The target is a putative gamma-glutamylcyclotransferase from Methylococcus.

Target sequence: MRLSCFPRAKSRMDGLSHNFVFIRRTQLQTSLFAYGTLQLPEVMAAVTGRTFAAVPAWLFDHARYRLRHRIYPGLRRETGAVTAGTLFLGLDPQALARLDRFEDGFYTRTGVMVSTVELGCQPAQVYLIPPCSEHLLVYRGWSLDDFIRTHASAYVRRCRRQFR

Starting minibinder: MSLKERIKKMGNDERSVREALESLLKMVEKRVGFKKLIKRIKDLRKNFRKKFRKSPEKVKEKLVGLIEEYREALKEKKRRKRRR

Predicted complex (target, then binder):
């Protein structure tokens, strides 16, 4: 088993990362902004096998909508909008890989900046509906509270079966 | 851009402003000792659609004030930690 055996740009670690630097080859860690079902710890754990520290966050200039024929939502860029969600911290590459397999292929994972009360502005990854897939959106809001009330128990069981 | 500035620049989208308000309420409800702030957030939520239609800017200003009050209260708690 190897934890992160590939040094990235050996000579560059000296120059670029200055003082990142010699924390050795620790695993890369990423933050994820979740705006849908992954905000439920049970869903995140079912998919990734792990628990992550989390804080509330807002993603500006993005809007969350229902998806056609799905019980989970999509997010698109939309100037002036805001989406509330959860910033998960410290995701390792394996967790991200499992999330990439979990998310339907019409999402694109991309970098954004989110806002938090406690941690200020933070970089994060988010799963978006790209413009070429916007036909999948139903322009009505999606609610986590409604999802919890009507779908969450069955959905968590489904996630657990899919990701042992 | 600061969180205050971002909230002020939100469009007049009632859904987004309501979402930010509901998120703040959930945040604060998880903490002990914020009963007065929780009450003020709930007061802003009451009749939210009517208030927002009357003046989106006033609702956004109140939301900013509530967020800053929360931030300052968190700073004060940090200052009072007995580790010193």
């Amino acid at each position: 088993m190897r934890l992160s055996c590939f040094p990235r740009a050996k000579s560059r670690m000296d120059g670029l990362s200055h003082n990142f630097v010699f924390i050795r080859r620790t695993q890369l860690q990423t933050s994820l902004f979740a705006y849908g079902t992954l905000q439920l710890p049970e869903v995140m754990a079912a998919v990734t096998g792990r628990t992550f520290a989390a804080v509330p966050a807002w993603l500006f200039d993005h809007a969350r909508y229902r998806l056609r024929h799905r019980i989970y939502p999509g997010l698109r860029r939309e100037t002036g909008a805001v989406t509330a969600g959860t910033l998960f911290l410290g995701l390792d590459p394996q967790a991200l890989a499992r999330l990439d397999r979990f998310e339907d292929g019409f999402y694109t994972r991309t970098g954004v900046m989110v806002s938090t009360v406690e941690l200020g502005c933070q970089p994060a990854q988010v799963y978006l509906i790209p413009p070429c897939s916007e036909h999948l959106l139903v322009y009505r809001g999606w609610s986590l509270d409604d999802f919890i009330r009507t779908h969450a128990s069955a959905y968590v069981r489904r996630c657990r079966r899919q990701f042992r | 851009m600061s969180l205050k500035e971002r909230i002020k620049k939100m469009g007049n989208d009632e859904r987004s402003v309501r979402e930010a308000l509901e998120s703040l309420l959930k945040m604060v409800e998880k903490r002990v000792g914020f009963k007065k702030l929780i009450k003020r957030i709930k007061d802003l939520r009451k009749n939210f659609r009517k208030k927002f239609r009357k003046s989106p800017e006033k609702v956004k200003e109140k939301l900013v004030g509530l967020i800053e009050e929360y931030r300052e209260a968190l700073k004060e708690k940090k200052r009072r930690k007995r580790r010193r």

All structures and binding effects described here are computed, and none has been measured.

Should E19D be avoided? The binder's Glu19, in helix 2, forms a salt bridge with the target's Arg64, packs against Thr83 and Ala84, and hydrogen-bonds to the Ala84 backbone. Yes, predicted binding drops sharply. Asp19 only grazes Ala84. It keeps the charge but is one carbon shorter, probably too short to reach these partners.

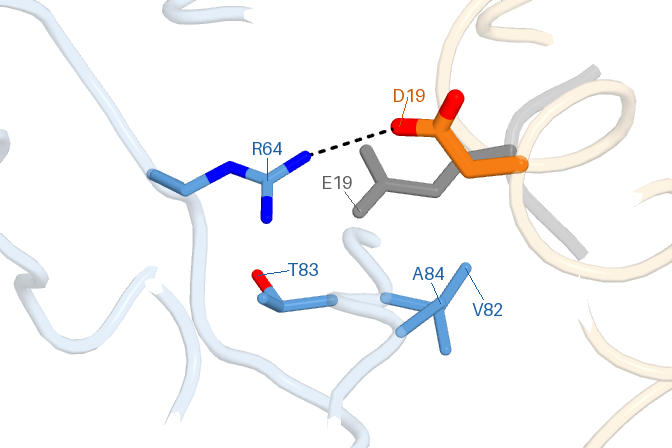
E19D beside the target's Arg64, Thr83 and Ala84, with the old side chain gray, the new one orange and target residues blue. In every panel, a dashed line is a polar contact in that particular model; the text goes by what most predictions agree on, which may be fewer bonds.

Is M27L affinity-enhancing, affinity-reducing or neutral? Met27, in helix 2, rests on the target's Pro56, Trp58 and Val117. The prediction is strongly affinity-reducing, and no reliable pose emerges. Branched leucine may fit poorly where a flexible, unbranched chain lay.

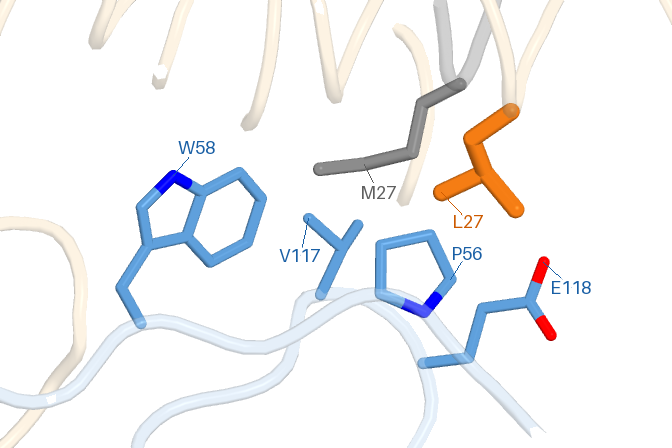
M27L with the target's Pro56, Trp58 and Val117.

Does M10K/Y70W reduce affinity? Met10, in a loop, contacts the target's Phe60 and Val82, while Tyr70, in helix 5, contacts Val117. Yes, predicted affinity decreases. Trp70 still meets Val117, but Lys10 finds no lasting partner, and the binder shifts, pulling helix 1 off Phe60. A charge may suit that hydrophobic patch poorly, though either edit could be responsible.

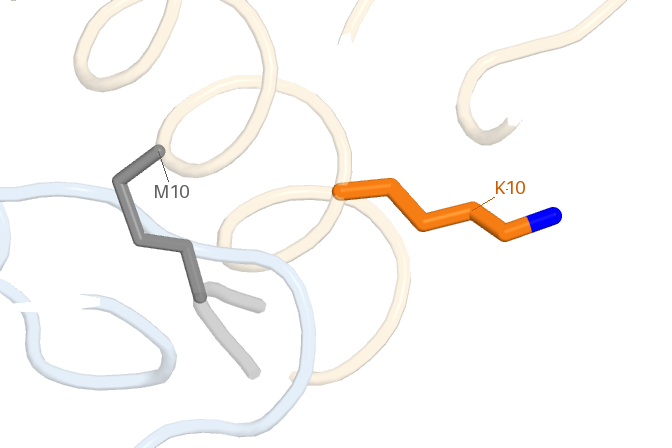
M10K, with the old binder overlaid on the new pose and no target residue near enough to draw.

Should R6I be avoided? Arg6, in helix 1, lies against the target's Phe60. Yes, modelled binding falls steeply, with no trustworthy pose. Arginine can lay its long chain and flat tip along an aromatic ring, which isoleucine probably cannot mimic.

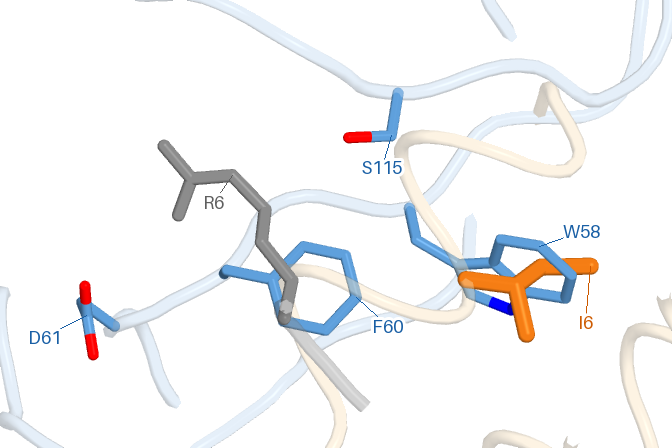
R6I overlaid on the earlier design's pose, near the target's Trp58, Phe60 and Asp61.

How should R6M/M10D be classified? Both original residues touch the target's Phe60, and Met10 also touches Val82. It is predicted to be affinity-reducing. Neither replacement holds a contact, and the binder shifts, losing its packing on Phe60 and the backbone hydrogen bond from its Gly11 to the target's Gly80. Disturbing the cover over Phe60 is a plausible cause, but the edits cannot be separated.

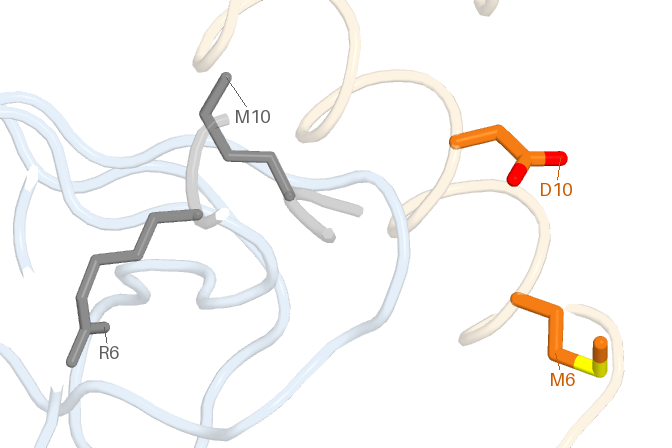
R6M/M10D, with the old binder overlaid on the new pose and no target residue near enough to draw.

Does R6V, another replacement of the arginine on the target's Phe60, reduce affinity? Yes, computed affinity decreases greatly, and the pose is uncertain. Like isoleucine, valine is short and branches next to the backbone, so hydrophobic character alone seems insufficient here.

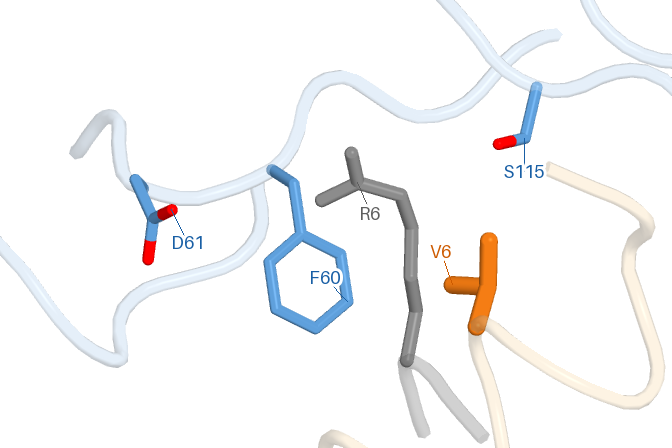
R6V near the target's Phe60, Asp61 and Ser115.

Should D13F/E19L be avoided? Asp13, in a loop, brushes the target's Ala81, while Glu19 bonds to Arg64 and the Ala84 backbone. Yes, predicted binding is much weaker. Phe13 packs against Ala81, but Leu19 hardly reaches Arg64, and helix 1 leaves Phe60 as the pose changes. Together with E19D, this suggests that position 19 needs both length and a carboxylate.

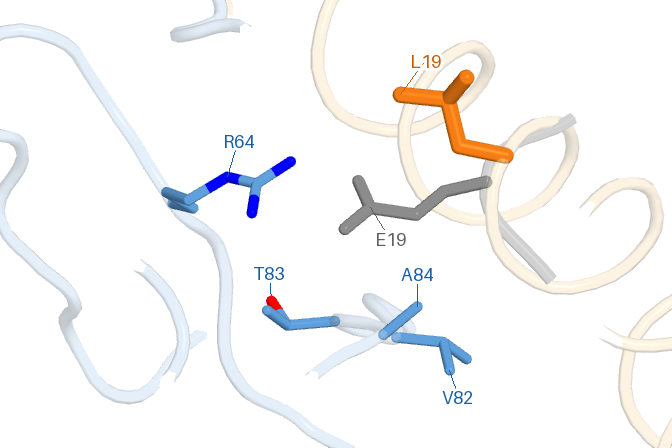
E19L with the target's Arg64, Thr83 and Ala84.

Where does A20Y/M27L fall: enhancing, reducing or neutral? Ala20, in helix 2, just reaches the target's Trp58, and Met27 spans Pro56, Trp58 and Val117. The model makes it strongly affinity-reducing. Tyr20 settles against Trp58, but Leu27 and the binder's Ile67 lose that ring. Since M27L fares badly alone, this round says little about tyrosine.

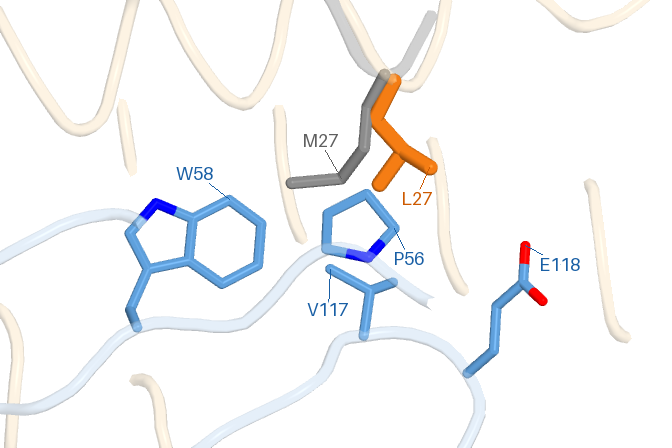
M27L beside the target's Pro56, Trp58 and Val117.

Does R40K reduce affinity? Arg40, in helix 3, has no stable contact with the target. No, predicted affinity increases. Lys40 makes none either, so the contacts do not explain the gain. The edit is carried forward, and this design becomes the incumbent against which the next is judged.

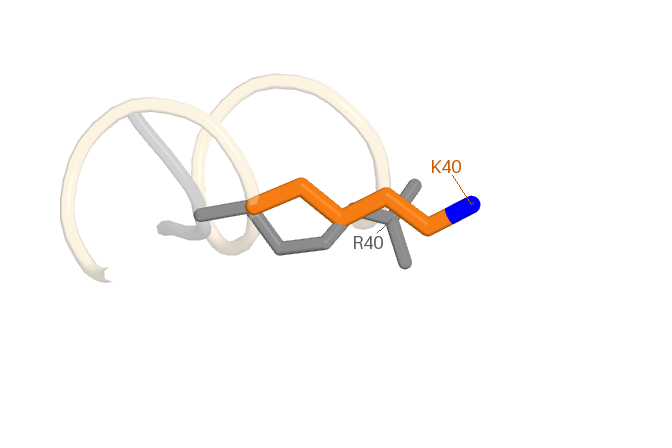
R40K, with no target residue near enough to draw.

Should A20I be avoided? Ala20 only skims the target's Trp58 and Val82. No, it boosts predicted binding. Ile20 packs against Trp58, Phe60 and Val82, probably filling a hydrophobic space that alanine leaves open. That appears to outweigh the loss of contact between Met27 and the target's Val117, and between Ile67 and the target's Trp58. A20I joins R40K in the incumbent.

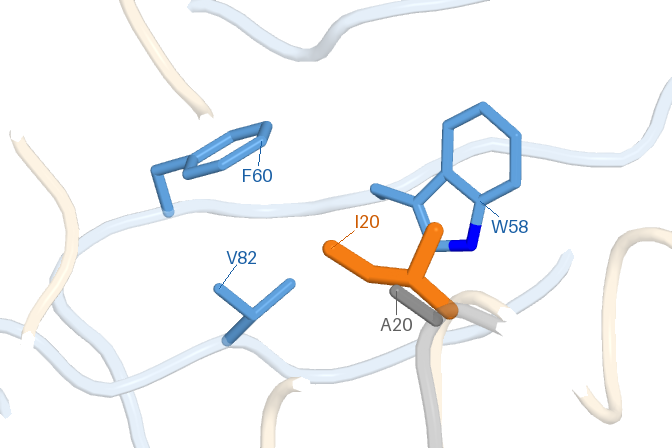
A20I among the target's Trp58, Phe60 and Val82.

Is R31V enhancing, reducing or neutral? Arg31, in a loop, forms a salt bridge with the target's Glu118. It is neutral in the prediction. Val31 makes no steady contact, so the bridge seems to add little, as is common for charge pairs exposed to water. The incumbent keeps Arg31.

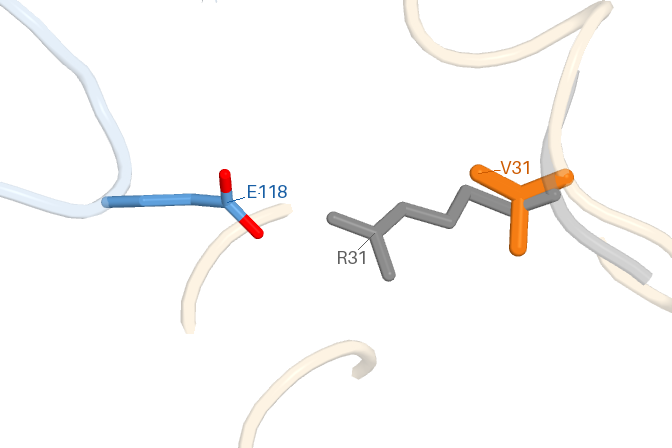
R31V near the target's Glu118.

Does R15A reduce affinity? Arg15, in helix 2, hydrogen-bonds to the backbone of the target's Arg64 and leans on Tyr65. No, computed affinity seems steady. Ala15 loses these contacts, and the binder's Met10 comes off Phe60 and Val82, suggesting that neither set is essential. The edit is not kept.

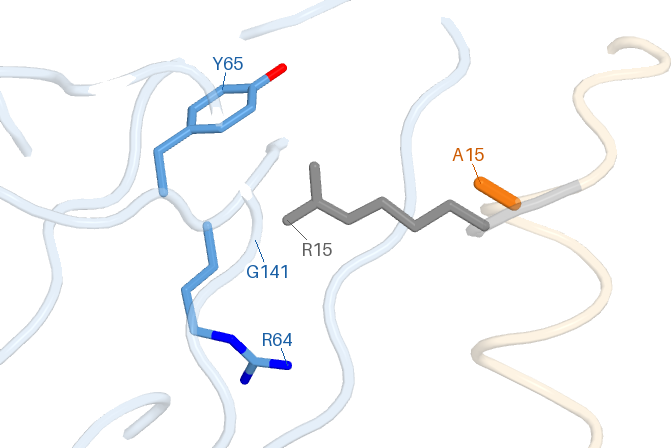
R15A near the target's Arg64, Tyr65 and Gly141.

Should I20W/S23Y be avoided? Ile20 sits among the target's Trp58, Phe60 and Val82, while Ser23, a helical turn along, packs against and hydrogen-bonds to Trp58. Yes, predicted binding drops heavily, leaving no dependable pose. Two large rings probably overcrowd this surface, although either alone might be the cause.

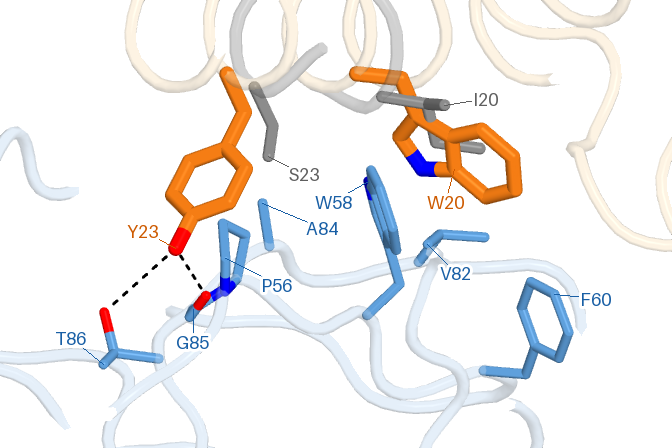
I20W/S23Y with the target's Pro56, Trp58, Phe60, Val82 and Ala84.

How should R15E be classified? It reverses the charge of the arginine touching the target's Arg64 backbone and Tyr65. Its modelled effect is neutral. Glu15 forms no lasting contact, even with Arg64 nearby, again suggesting that position 15 contributes little. The incumbent stands.

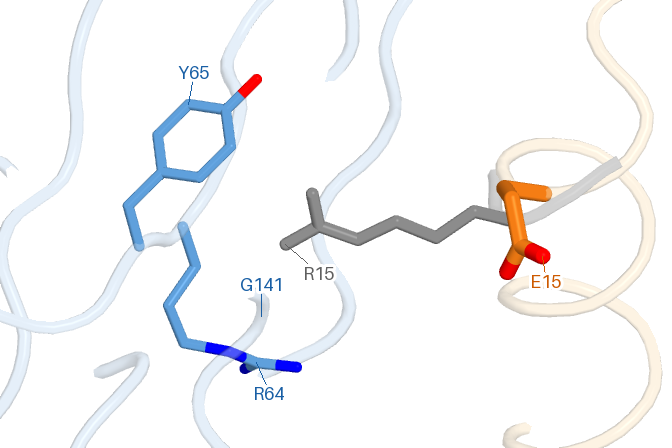
R15E near the target's Arg64, Tyr65 and Gly141.

Does S23H/M27Q reduce affinity? Ser23 engages the target's Trp58, and Met27 now rests on Pro56 and Trp58. No, predicted affinity increases. His23 packs against Pro56, Trp58 and Ala84 and hydrogen-bonds to the backbones of Ala57 and Gly85, while Gln27 retains Pro56. The binder's Leu24 gains Trp58 and its Ser16 bonds to the Gly80 backbone, though Ile7 and Met10 lose their contacts. Histidine's compact, polar ring plausibly suits these exposed strand backbones, but neither edit is tested alone. Both enter the incumbent.

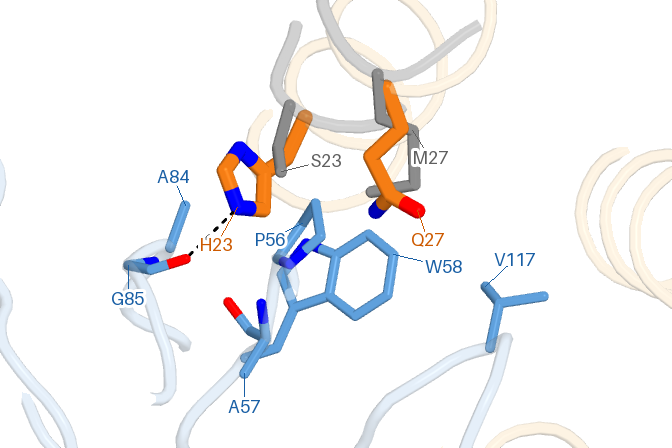
S23H/M27Q with the target's Pro56, Ala57, Trp58, Ala84 and Gly85.

Should I20M/L74Q be avoided? Ile20 contacts the target's Trp58, Phe60 and Val82, and Leu74, in helix 5, lies against Glu118. Yes, predicted binding drops. Met20 keeps the same partners, but Gln74 only brushes Val117 and Glu118. The binder's Ile7 and Met10 regain their contacts, while Leu24 leaves Trp58 and Ser16 loses its bond to Gly80. Looser packing at either edited position could explain the decline, and the incumbent stays.

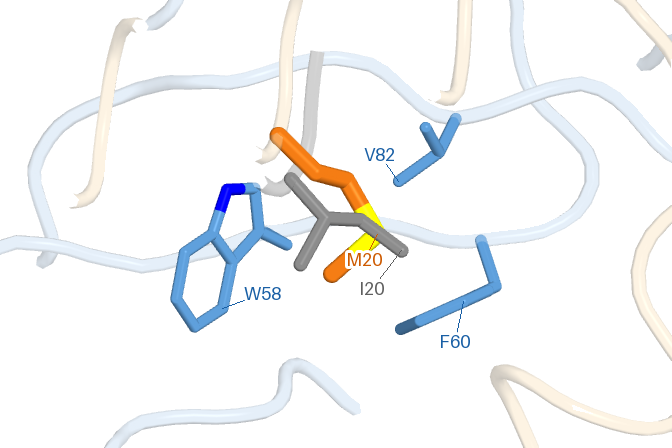
I20M among the target's Trp58, Phe60 and Val82.

The best design overall carries A20I/S23H/M27Q/R40K. It is predicted to bind far better than the starting design, with a confidently modelled interface.

Final sequence: MSLKERIKKMGNDERSVREILEHLLKQVEKRVGFKKLIKKIKDLRKNFRKKFRKSPEKVKEKLVGLIEEYREALKEKKRRKRRR

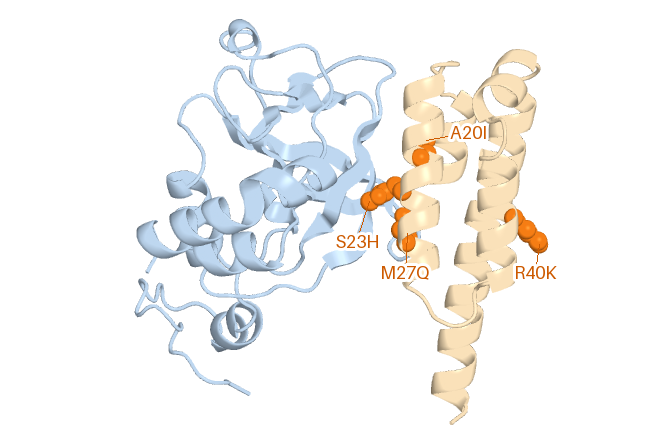
The final complex, with the target pale blue, the binder pale orange and the changed side chains as orange spheres.

The predictions favor a binder that covers the target's Trp58, Phe60 and Val82 and bonds to the neighbouring strand backbones. Helix 2 carries most of this. Position 19 wants glutamate, long enough to reach the target's Arg64 and Ala84, and position 20 a medium-sized hydrophobic side chain, with isoleucine the best tried. Histidine at 23 is favored together with unbranched glutamine at 27, near the target's Pro56. Arg6 is best left on the target's Phe60, with Tyr70 and Leu74 retained beside Val117 and Glu118, though these last two are changed only alongside other edits. Positions 15 and 31 appear tolerant, and lysine at 40 is preferred for no visible reason.

The predictions argue against short, branched residues at 6, a shortened or uncharged side chain at 19, leucine at 27, and bulky aromatics at 20 and 23 together. Less certainly, they also disfavor a charge at 10.